# Designing a minibinder along a strand of an SHSP domain

An isoleucine on a β-strand sits at the center of this site, offering its backbone for strand pairing and its side chain for hydrophobic packing. It belongs to the target, an SHSP domain-containing protein from Candidatus Methanomassiliicoccus intestinalis.

Target sequence: MMNEYEVDTVQEREQYKIQIKLPGVDAGDIALEATDAGFCISIGDNSQCFILSHSVDVDNSRAAFDGETLYLEMPIKFPIHGKRLNISSGCLDMGEGKHSCV

Starting 92-residue binder: MKKKFIFFLDGLGEFLRKSSDDELEEIASTYARAIAFAAEKLGGDVDDLLKQFEEEVKKTFEGDEELFEKFRENFRRQFKEFLKKKKKKKKK

That isoleucine is I51. The binder's first strand pairs with the target backbone at C49, I51 and S53, while its second helix covers I51, C49 and the neighboring E33–C40 stretch. All structures here are models, and every effect on binding is predicted from them rather than measured. Substitutions always refer to the binder, and each variant builds on the current lead.

## F8->D, K18->Q, E23->Q and Y31->H

This variant outperforms the starting design in silico and becomes the current lead. On the binder's strand, D8 gives up phenylalanine's packing against target T9, F50 and L52 but keeps the backbone hydrogen bonds to I51 and S53. In the second helix, H31 retains contact with target A37 and the L52 backbone, losing I51 and S53. Both glutamines make little or no contact. Binder I6, L9 and T30 gain packing, which may compensate, but no single substitution can be credited.

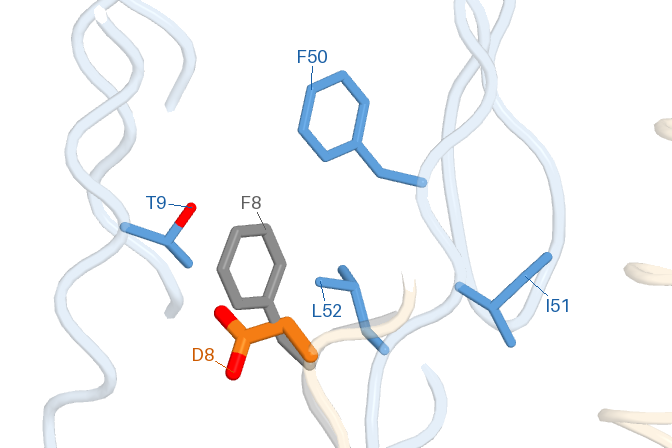
F8->D beside target T9, F50, I51 and L52, with the old side chain gray, the new one orange and target residues blue. The close-ups each come from a single predicted structure, whose polar contacts are dashed; the text goes by what most predictions agree on, which may be fewer bonds.

## K3->G, F5->Y, I6->V and I35->V

The modelled interface is essentially unchanged, so the lead stays. Binder positions 3 and 5 only graze the target, before and after. The valines preserve the isoleucines' packing, V6 against target Q48 and F50 and V35 against I51, suggesting that slightly smaller hydrophobic groups suffice.

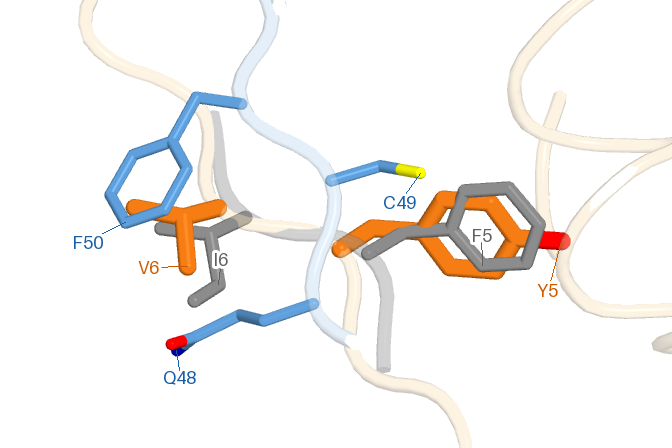
I6->V and F5->Y near target Q48, C49 and F50.

## L9->S and F37->W

Together these are computed to be unfavorable and are dropped. In the lead, loop residue L9 covers target I51 and L52, and helical F37 lies against E33, T35 and C40. Serine may leave hydrophobic surface uncovered, or tryptophan may crowd its site, but the variant cannot be placed reliably enough to tell.

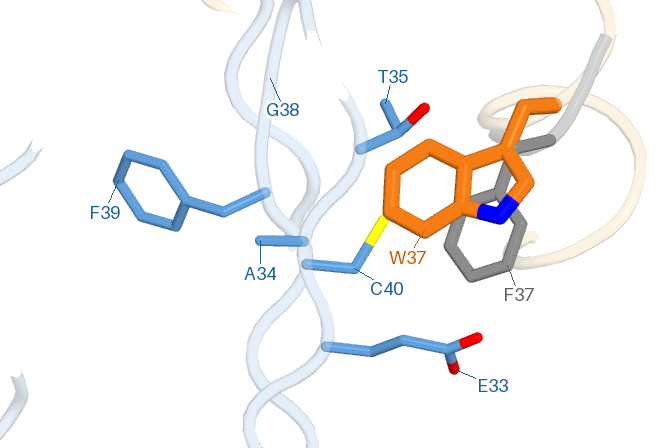
F37->W near target E33, T35 and C40.

## A34->I and K41->Q

The pair underperforms by a wide margin in silico and is discarded. Binder A34 fits against target A37, where isoleucine may lack room. Binder K41 lies along C40 and C49 and forms a salt bridge with E33, which neutral glutamine cannot reproduce. With no dependable model of this complex, both explanations are inferences.

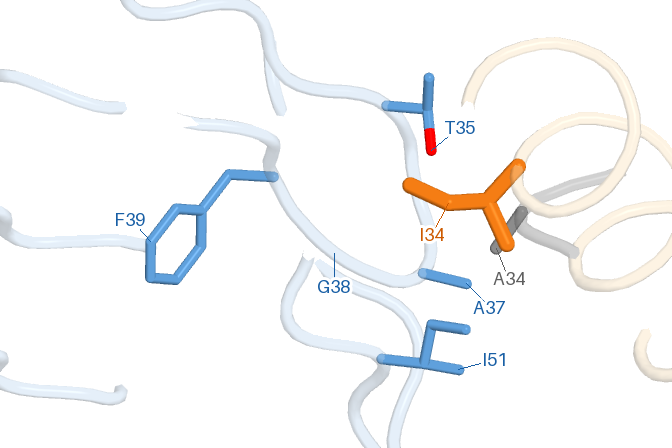
A34->I near target T35, A37 and I51.

## L12->K and L42->Y

The modelled interface deteriorates sharply, its arrangement becomes uncertain, and the lead is kept. Binder L12 hardly reaches target S53, whereas L42 packs against S47 and C49. Tyrosine could be too large there, though a charge at position 12 might also disturb the binder's own fold.

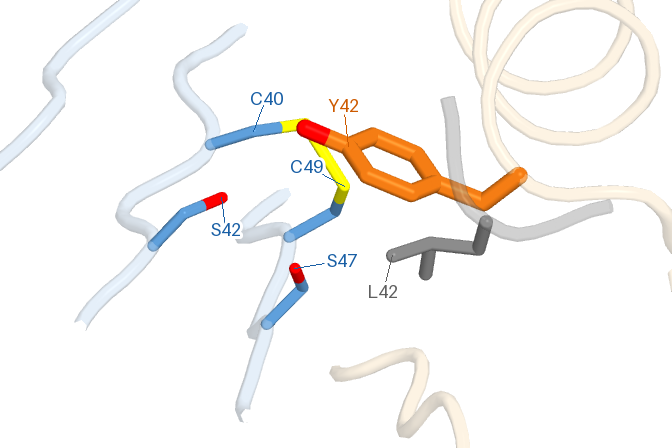
L42->Y near target C40, S47 and C49.

## D8->S and K41->L

This combination underperforms in silico and is set aside, with no convincing binding geometry. Binder D8 bonds to target I51 and S53 through its backbone, as serine also could. Leucine could replace the packing of K41, but not its salt bridge to target E33. Suspicion again falls on losing that charge, though it is never removed alone.

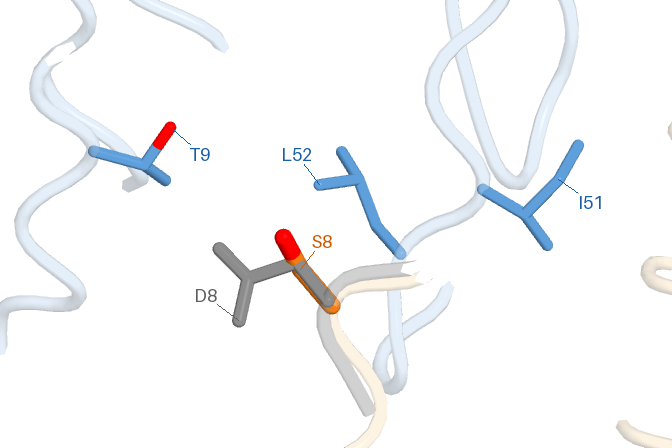
D8->S beside target T9, I51 and L52.

## K2->V and T30->A

The modelled interface improves greatly, and both substitutions enter the current lead. Near the start of the binder's strand, V2 keeps lysine's backbone pairing with target S47 and adds packing and a backbone hydrogen bond with N46. Valine favors extended conformations, which may steady this end. In the second helix, A30 loses threonine's contact with target A37 and hydrogen bond to S55, yet still fits against D36 and S55. Alanine's helix preference could also contribute.

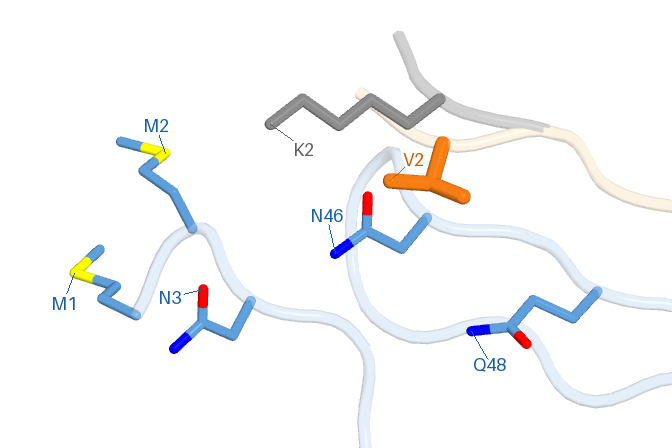
K2->V near target N3, N46 and Q48.

## I6->E and I35->T

These substitutions are computed to be unfavorable, so neither is kept. Binder E6 maintains strand pairing and contact with target F50, but loses Q48 and brings a negative charge near target E4. Binder T35 only brushes I51, which isoleucine packed against. Charge repulsion and poorer hydrophobic cover are both plausible costs.

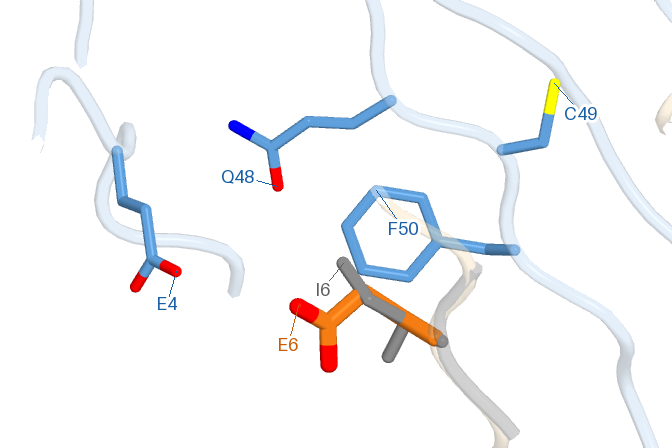
I6->E near target E4, Q48 and F50.

## M1->H and I6->F

The variant performs on a par with the lead in silico and is not adopted. Terminal H1 rests against target D45 as methionine did. Binder F6 keeps the strand pairing and packing on Q48 and F50, and also reaches E4. Position 6 appears to accept hydrophobic side chains of various sizes.

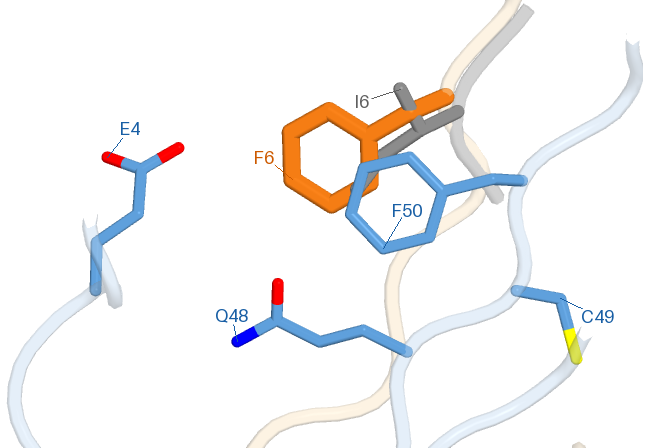
I6->F near target E4, Q48 and F50.

## V2->I, L12->V, E26->S and L42->Y

This set is computed to be strongly unfavorable and is discarded. In the lead, these binder positions contact target N46 and S47, S53, F78, and S47 and C49, respectively. Their new contacts cannot be modelled with confidence. L42->Y now appears in two large setbacks, which suggests poor tolerance of tyrosine without isolating it.

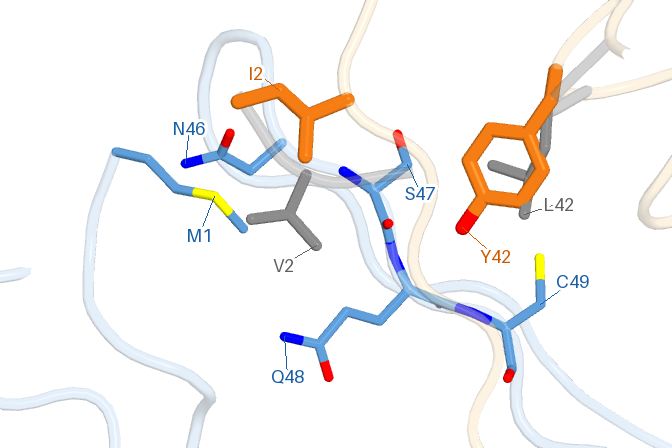
V2->I and L42->Y near target N46, S47 and C49.

## L9->A and F15->Q

The modelled interface deteriorates, and the lead stands. Binder A9 loses leucine's packing on target I51 and L52. In the first helix, Q15 still contacts H54 and I80 and adds a hydrogen bond to H54, while binder A30 loses S55. The new bond apparently cannot offset the lost packing.

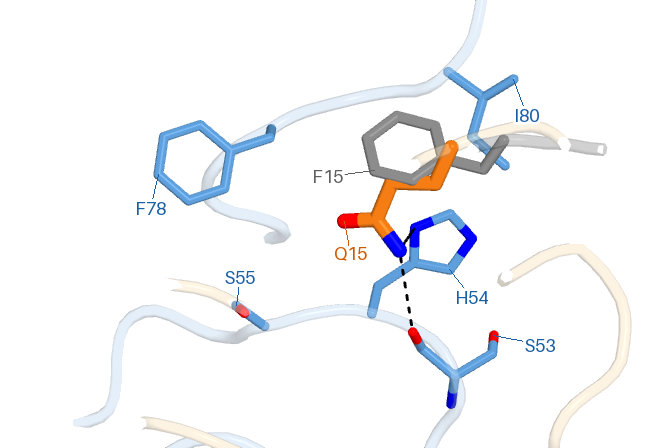
F15->Q near target H54, F78 and I80.

## V2->K, R33->E, I35->V and F82->A

The variant underperforms in silico and is dropped. Binder K2 loses valine's contacts with target N46 and S47. In the second helix, E33 replaces arginine's salt bridge to target D36 with a like-charge encounter. Either could be costly. Binder V35 still packs against I51, and position 82 has no persistent target contact.

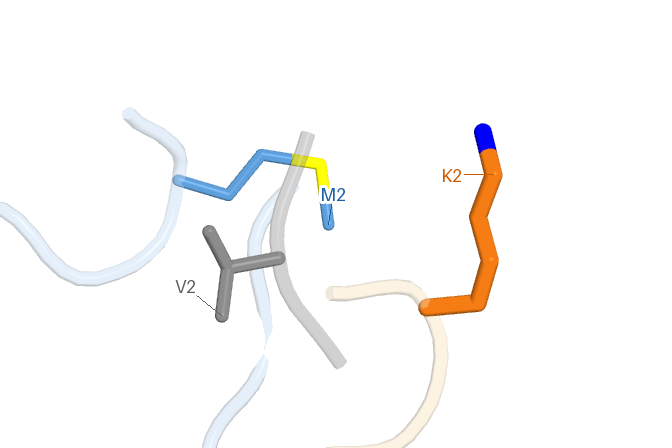
V2->K near target M2, with the old binder laid onto the new pose.

## M1->S and F7->L

Computed to be favorable, this pair joins the current lead. Binder S1 still touches target D45, and strand residue L7 packs against I51 as phenylalanine did. The gains lie nearby: binder K3 hydrogen-bonds to the D45 backbone, and F5 packs against I51. The smaller side chains may let the strand settle more closely.

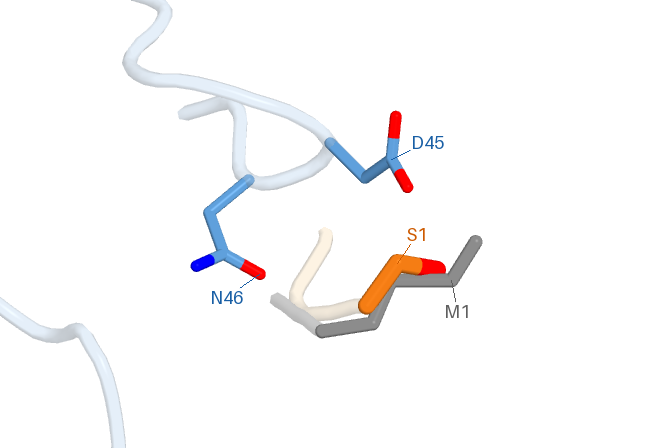
M1->S beside target D45 and N46.

## K3->D and A30->V

The modelled interface deteriorates severely, so neither substitution is retained. Binder D3 loses lysine's hydrogen bond to target D45, and S1 and V2 lose their hold on D45 and the N46–S47 hydrogen bonds. Repulsion from acidic D45 could explain this fraying. Binder V30 keeps D36 but trades S55 for A37. Similarly sized threonine fitted there earlier, so bulk alone is an unlikely explanation.

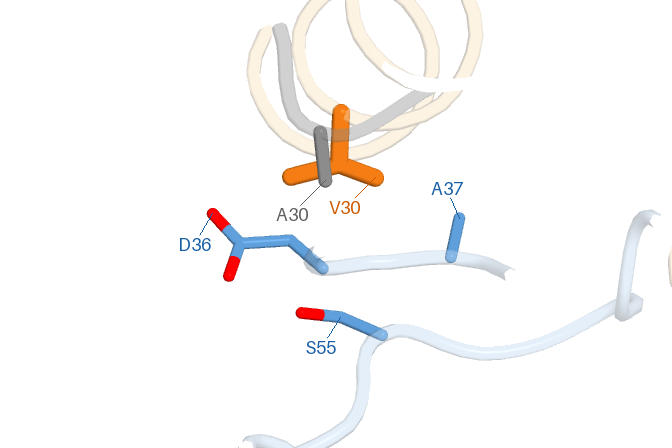
A30->V near target D36, A37 and S55.

## D8->E and L12->A

In silico the result is level with the lead, which remains in place. Binder E8 preserves the backbone pairing and adds a hydrogen bond to target T9. Around target S53, binder A12 loses most of leucine's contact and D10 loses its hydrogen bond, while L9 gains packing. These changes may cancel.

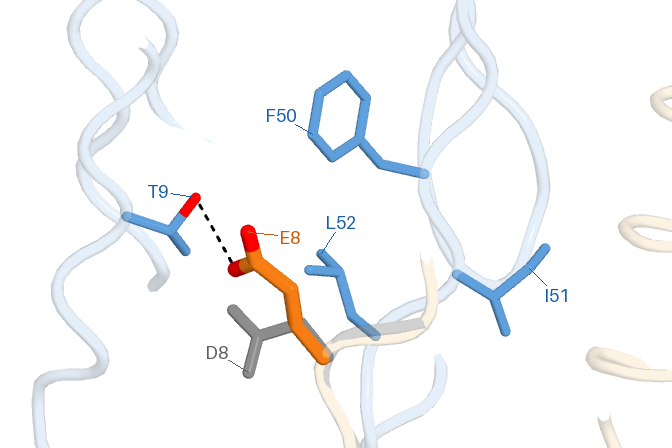
D8->E beside target T9, F50 and L52.

## V2->I, K4->L, D8->N and F15->L

This set is computed to be roughly neutral and is not carried forward. Binder I2, L4 and N8 all preserve their backbone bonds. L4 gives up lysine's salt bridge to target E4 but packs against M2, while I2 gains contact with E4. Binder L15 keeps H54 and loses F78 and I80, so those peripheral contacts seem negotiable.

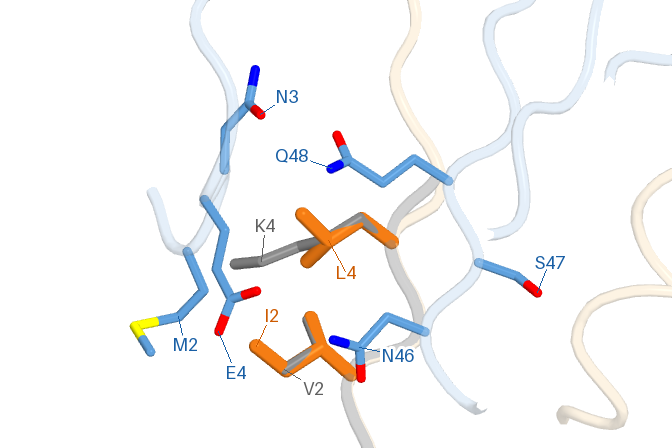
V2->I and K4->L near target M2, E4, N46 and Q48.

## The resulting design

The best design carries M1->S, K2->V, F7->L, F8->D, K18->Q, E23->Q, T30->A and Y31->H. It far outperforms the start in silico, with a confidently predicted interface.

Final sequence: SVKKFILDLDGLGEFLRQSSDDQLEEIASAHARAIAFAAEKLGGDVDDLLKQFEEEVKKTFEGDEELFEKFRENFRRQFKEFLKKKKKKKKK

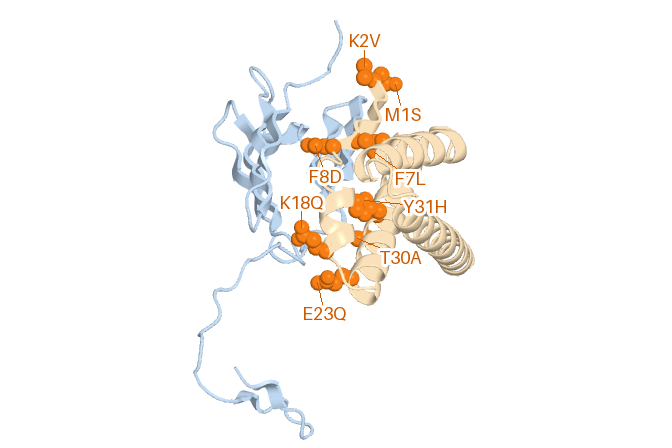
The final complex, with the target pale blue, the binder pale orange and side chains that differ from the start as orange spheres.

## What this target wants from a binder

The predictions favor continuous backbone pairing from target N46 to S53, supplied by binder positions 2, 4, 6 and 8. Valine or isoleucine suits position 2, a hydrophobic side chain suits position 6, and position 8 tolerates D, E or N. They also favor hydrophobic cover over target I51 from binder F5, L7, L9 and I35 or V35.

Along the second helix, the favored pattern is alanine at 30 and 34, F37 against target T35 and C40, and L42 against C49. Binder R33 and K41 supply positive charges for target D36 and E33.

Because substitutions were tested in groups, the cautions are provisional. The predictions argue against acidic residues at binder positions 3, 6 and 33, shrinking L9, making position 35 polar, removing the charge of K41, and enlarging positions 34, 37 or 42.